Target, a SnoaL-like domain-containing protein from Verrucomicrobiota: MMSTEEVAMRLVELCKGTEWKKAVDELYANDIVSVEPHTVGNVPAEVKGIDRVRGKNDWWEKNMEVHDSKVSGPFVAGDTFVVRFDVDATDKNSKERMHTSEVGWWSSEQRKREKGTRSESDGHCRS

Starting antibody Fv, with heavy chain HC and light chain LC, each numbered sequentially from its own first residue: VH: EVQLQESGTELVKPGASVKISCKASGYTSKDHAMHWVKQRPEQGLEWIGYINTKTGAAKYNEKFKVKATLTADQSSSTAYMQLNSLTSEDSAVYFCKRFIIDEDYEDYWGQGTTLTVSS VL: DIELTQSPSSLSASLGGKVTITCKASQDVYFFLGWYQHKPGKGPRLLIHYTSDLAPGIPSRFRGSGSGRDYSFSISNLEGGDIATYYCLQDFDGQTFGGGTKLEIK

Everything below, the structures and the verdicts on binding alike, is computed from modelled complexes, and nothing has been measured in a lab.

The first design combines two HC replacements, H32R in CDR-H1 and A57Q in CDR-H2. Predicted affinity falls sharply, so the baseline stays as it was. In the baseline, HC H32 only grazes target E96, while HC A57 sits against target S94 and K95. The new complex is too poorly defined to show where R32 or Q57 goes. A plausible reading is that the long, polar Q57 suits A57's small site badly, but R32 could be just as responsible.

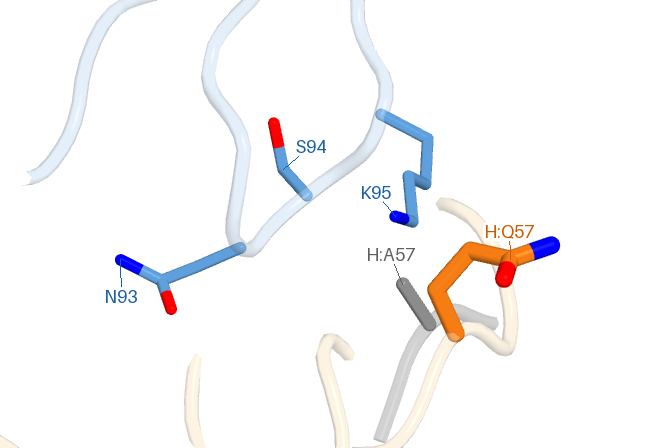
HC A57Q near target N93, S94 and K95, with the old side chain in gray, the new one in orange and the target's residues in blue. Here and below, any dashes link polar atoms that lie close in one sampled model; a bond that most other predictions lack is treated as absent in the text.

Next, HC A57M is paired with HC I101Y in CDR-H3. The pair is predicted to be deleterious, and the baseline is kept. HC I101 starts out packed against target T39 and N42, and its backbone hydrogen-bonds to T39. Both replacements bring in a larger side chain, so crowding is a reasonable guess. The model gives no reliable new contacts, and the two effects can't be separated.

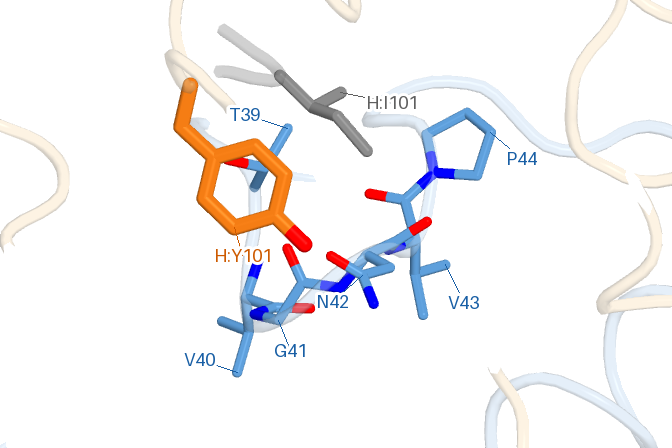
HC I101Y laid onto the earlier design's pose, near target T39, V40, G41, N42, V43 and P44.

LC H49V changes a framework residue beside CDR-L2. Predicted affinity falls, and H49 stays in the baseline. That histidine rests on target P44. Valine is smaller and has neither a ring nor a polar group, which probably makes it a poorer partner here, although its own contacts can't be read from the uncertain model.

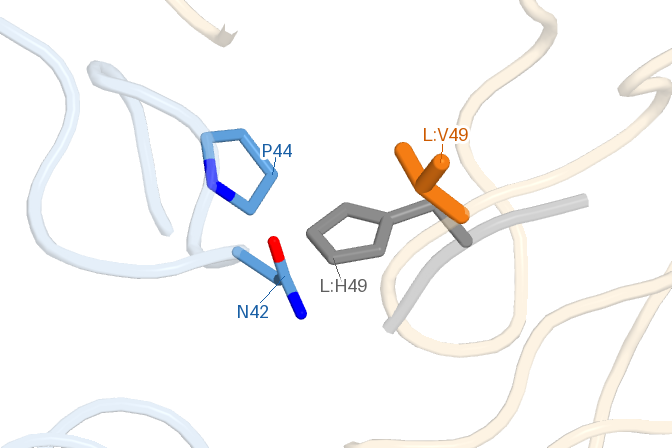
LC H49V near target N42 and P44.

Now HC A57L comes together with LC Y50F in CDR-L2. This design is predicted to be strongly deleterious and isn't carried forward. LC Y50 is a busy residue: it packs on target P44, V47 and R52, its side chain hydrogen-bonds to the backbone of R52, and its own backbone hydrogen-bonds to R52 as well. Phenylalanine keeps the ring but loses the hydroxyl, so it can't make that side-chain bond. That may explain part of the drop, with L57 as the other suspect.

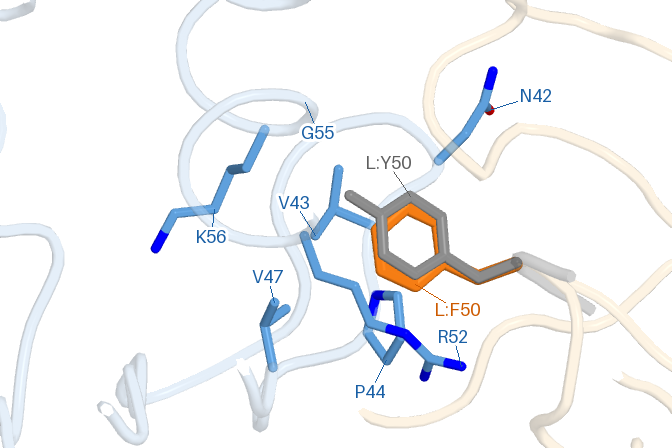
LC Y50F near target N42, V43, P44, V47, R52, G55 and K56.

LC Y50M tests the same tyrosine alone. Again predicted affinity falls a long way, and the baseline keeps Y50. Methionine has neither the aromatic ring nor the hydroxyl, so the likely cost is both the packing and the side-chain hydrogen bond to R52's backbone. Because this is a single replacement, the loss belongs to position 50 itself, even though the new pose is unclear.

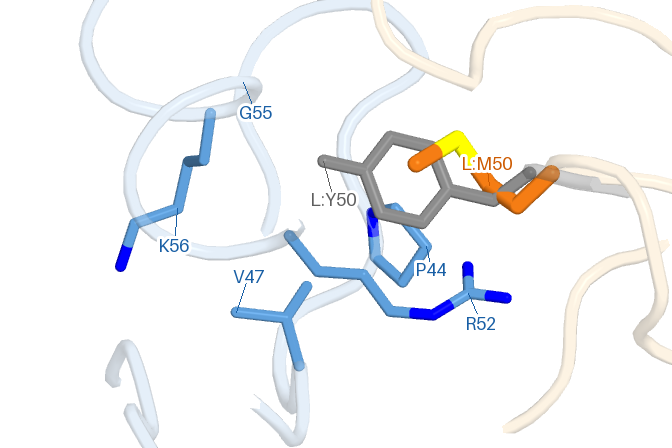
LC Y50M near target P44, V47, R52, G55 and K56.

HC A57S is the most modest replacement so far at this CDR-H2 position, and it comes alone. It is predicted to be deleterious, so A57 remains. Serine is nearly as small as alanine, so bulk is unlikely to be the whole story. Its polar hydroxyl may be unwelcome where alanine sits against S94 and K95, but no dependable new contacts are available to confirm that.

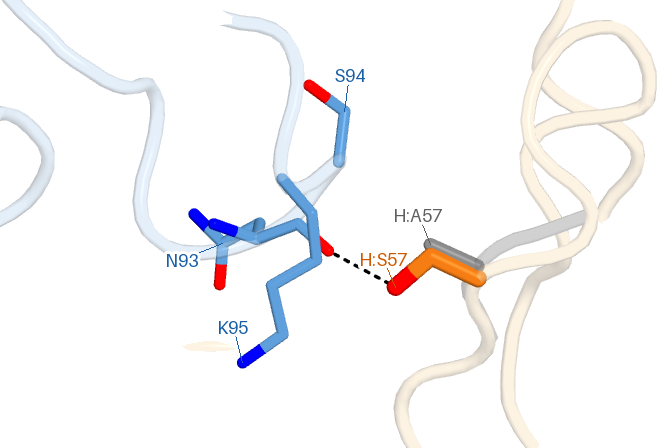
HC A57S near target N93, S94 and K95.

HC Y50Q, also in CDR-H2, swaps a large aromatic residue for a smaller polar one. Predicted affinity rises, and Q50 joins the baseline. The contacts don't explain why. HC Y50 packs on target N93 and hydrogen-bonds to the backbone of N93 and S94, whereas Q50 only just reaches N93. Elsewhere, HC I101 gains contact with G41 but loses its backbone bond to T39, and LC Y50 loses its backbone bond to R52. It's a useful reminder that more listed contacts don't guarantee a better prediction.

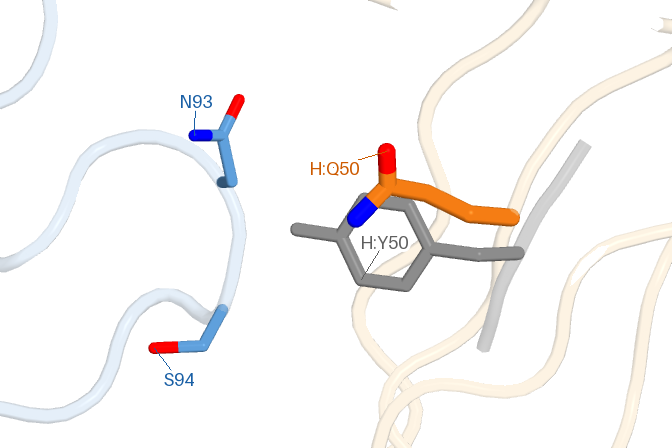
HC Y50Q near target N93 and S94.

On that new baseline, HC I101P is combined with LC D91N in CDR-L3. The pair is predicted to be neutral and isn't adopted. HC P101 keeps packing on target T39 but no longer touches G41. LC D91 packs on target N42 and hydrogen-bonds to it through its side chain; N91 still packs there, but now bonds through its backbone. Asparagine is close to aspartate in size and also polar, which fits with so little changing.

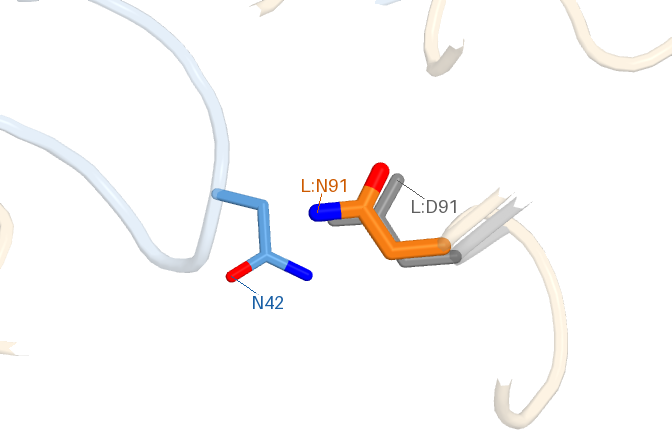
LC D91N near target N42.

HC D31N removes a negative charge in CDR-H1. Predicted affinity is essentially unchanged, and D31 stays. Neither the aspartate nor the asparagine has a steady contact with the target, so a flat result is what you'd expect from a residue outside the working interface.

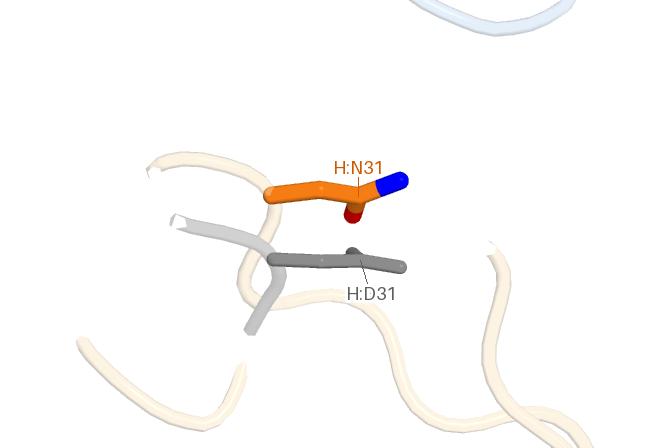
HC D31N, with no target residue close enough to be drawn.

Two neighbours in CDR-L1 change together here: LC F31Y and LC F32M. Predicted affinity drops, so both phenylalanines are retained. Y31 still packs on target D51 but loses R52; M32 still packs on W59 but loses V43. The model also gains a backbone bond from LC Y50 to R52 and a salt bridge from LC D53 to R52, yet these don't rescue the design. Lost packing is the likely problem, though which replacement matters more is unknown.

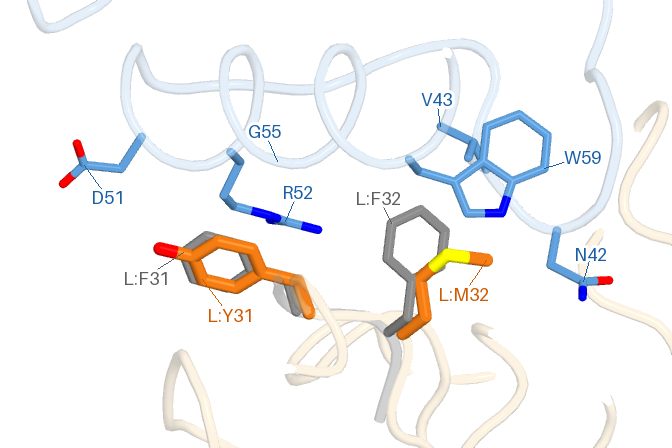
LC F31Y and F32M near target N42, V43, D51, R52, G55 and W59.

LC S52L puts a greasy side chain into CDR-L2. It is predicted to be beneficial, and L52 enters the baseline. S52 hydrogen-bonds to target R52; L52 gives that up and packs on the same arginine instead. The larger side chain probably covers R52 better. Nearby, LC H49 again packs on P44, and LC Y50 gains a backbone bond to R52 and a side-chain bond to the backbone of K56. The modelled price is HC I101's contact with G41 and LC Y30's with G55.

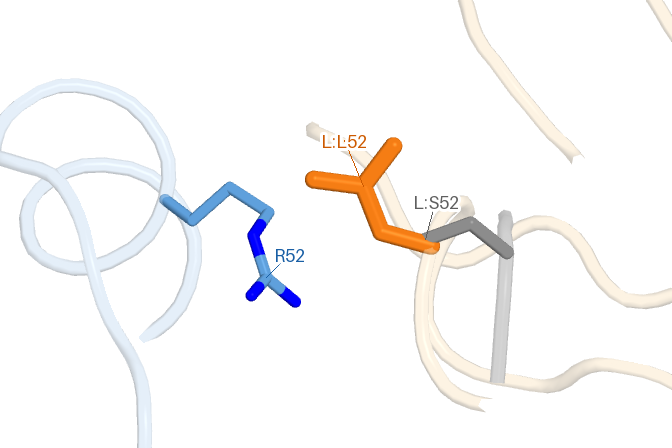
LC S52L near target R52.

HC A57V now appears with HC I101T. The result is predicted to be neutral, and the baseline doesn't move. V57 keeps the contacts with target S94 and K95, which suggests that a slightly larger nonpolar side chain can be accommodated. T101 gains a backbone bond to T39 and packs on G41, where I101 had only a faint touch on T39. HC K54 also reaches E96, and LC H49 bonds to the backbone of N42, but the extra contacts bring no predicted gain.

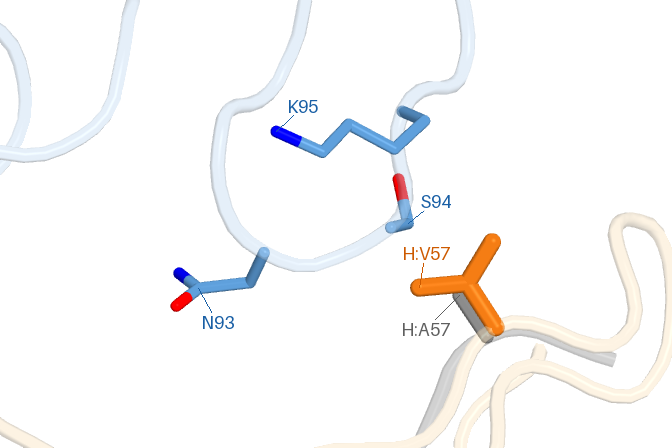
HC A57V near target N93, S94 and K95.

The next design joins HC N52S in CDR-H2 with LC Y30R in CDR-L1. Predicted affinity rises strongly, and both replacements are carried forward. S52 packs on target S94 just as N52 did. The bigger visible change is at LC 30: tyrosine packs on D58, while arginine packs on D58 and G55 and forms a salt bridge with D58. Opposite charges make R30 the likelier contributor, but neither replacement is tested alone. HC K54 also packs on E96, LC H49 bonds to N42's backbone, and LC F92's backbone bonds to K62. LC D93 stops packing on K62 but keeps its salt bridge.

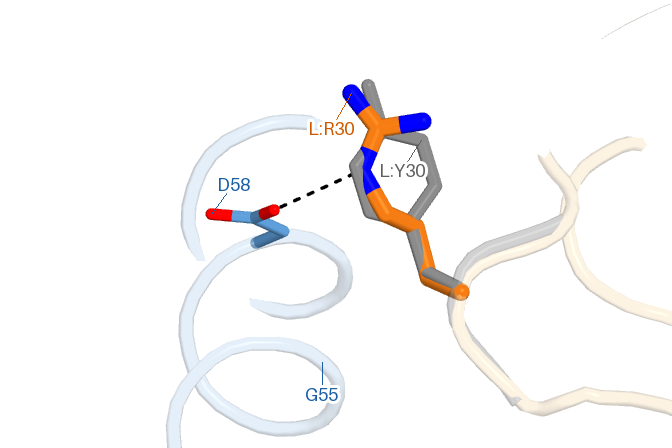
LC Y30R near target G55 and D58.

HC D102E, in CDR-H3, lengthens an acidic side chain by one carbon. It is predicted to be neutral, so D102 stays. D102 meets target T39 through a backbone-to-backbone hydrogen bond, and E102 has no steady contact at all. Since the charge is preserved and the prediction barely shifts, that one bond seems to carry little weight.

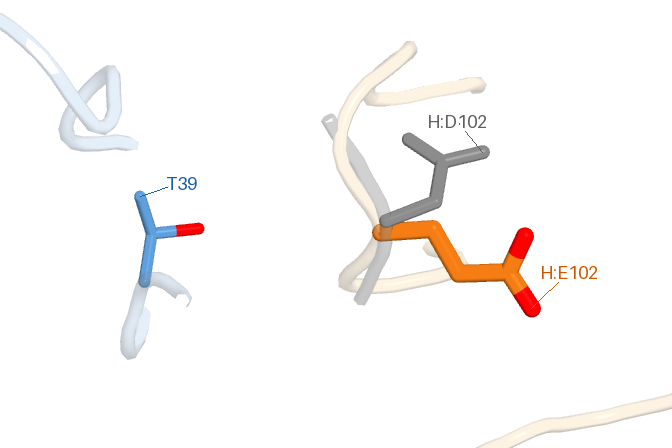
HC D102E near target T39.

Back at the framework position, LC H49N also leaves predicted affinity about level, and the baseline keeps histidine. N49 still hydrogen-bonds to the backbone of target N42 but no longer packs on P44, and LC D91 loses its packing on N42. Asparagine is polar, as histidine is, and valine isn't. Keeping that polar bond may be what makes asparagine tolerable.

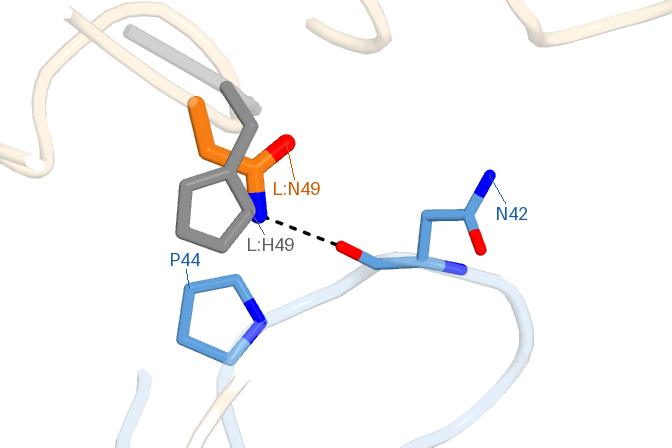
LC H49N near target N42 and P44.

HC K59L in CDR-H2 and LC D93Y in CDR-L3 are tried as a pair. Together they are predicted to be neutral and are left out. L59 loses K59's hydrogen bond to target N93 and only skims it. Y93 gives up the salt bridge with K62 but packs on it, and LC F92 picks up contact with D58. The new packing may offset the lost polar contacts, though a pair can't show how each replacement does alone.

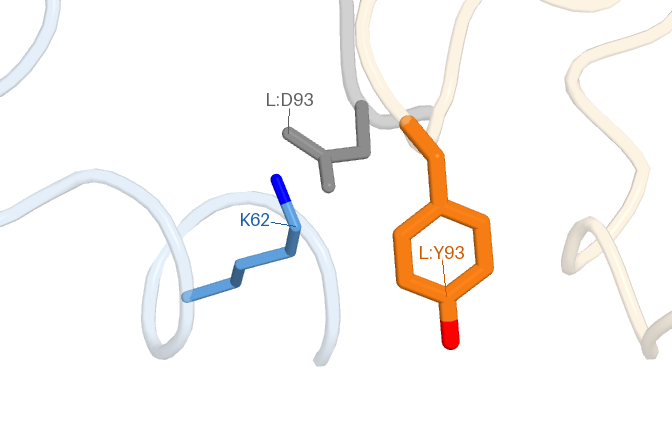
LC D93Y near target K62.

HC F99W enlarges an aromatic residue in CDR-H3. Predicted affinity holds steady, and F99 stays in the baseline. W99 packs on target N42, which F99 scarcely meets. The larger ring does find more to touch, but that contact doesn't appear to be worth much in the prediction.

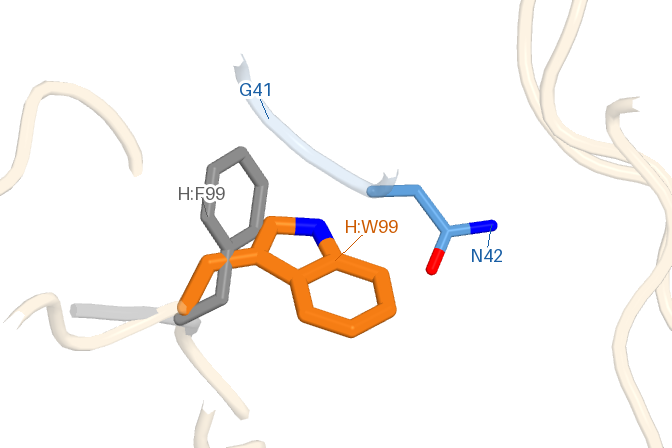
HC F99W near target G41 and N42.

The overall best is therefore the design carrying HC Y50Q, HC N52S, LC Y30R and LC S52L, with a large predicted improvement over the start: VH: EVQLQESGTELVKPGASVKISCKASGYTSKDHAMHWVKQRPEQGLEWIGQISTKTGAAKYNEKFKVKATLTADQSSSTAYMQLNSLTSEDSAVYFCKRFIIDEDYEDYWGQGTTLTVSS VL: DIELTQSPSSLSASLGGKVTITCKASQDVRFFLGWYQHKPGKGPRLLIHYTLDLAPGIPSRFRGSGSGRDYSFSISNLEGGDIATYYCLQDFDGQTFGGGTKLEIK

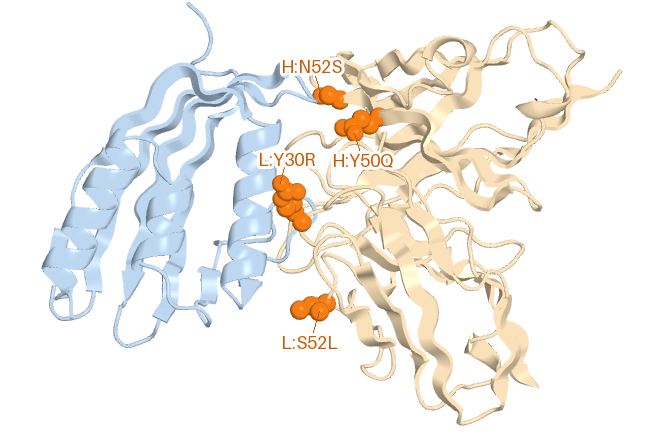
The whole final complex, with the target in pale blue, the binder in pale orange and the side chains that differ from the start as orange spheres.

So what does this target want from a binder? The predictions favor a light chain that holds the stretch from D51 to K62 and the nearby N42–P44 loop. LC Y50 is the clearest anchor: keep the tyrosine, since methionine alone is strongly unfavorable and phenylalanine fails in a pair. LC 52 favors a nonpolar side chain that covers R52. LC 30 looks suited to a positive charge facing D58, with the caveat that R30 arrives alongside HC N52S. Keep LC F31 and F32 as an aromatic pair unless single replacements show otherwise. At LC 49, stay polar: histidine and asparagine are both tolerated, valine isn't.

The heavy chain covers N93–E96. HC 57 wants something small and nonpolar: alanine is safest, valine is tolerated in a pair, and serine is unfavorable alone. The larger glutamine, methionine and leucine all appear in losing pairs, so their individual costs are uncertain. HC 50 favors glutamine over tyrosine, for reasons the contacts don't reveal. In CDR-H3, HC 99 and 102 tolerate close relatives, and HC 101 accepts proline or threonine in neutral pairs, while tyrosine there appears only in a losing one. Above all, don't just count contacts: several designs gain some without any predicted benefit.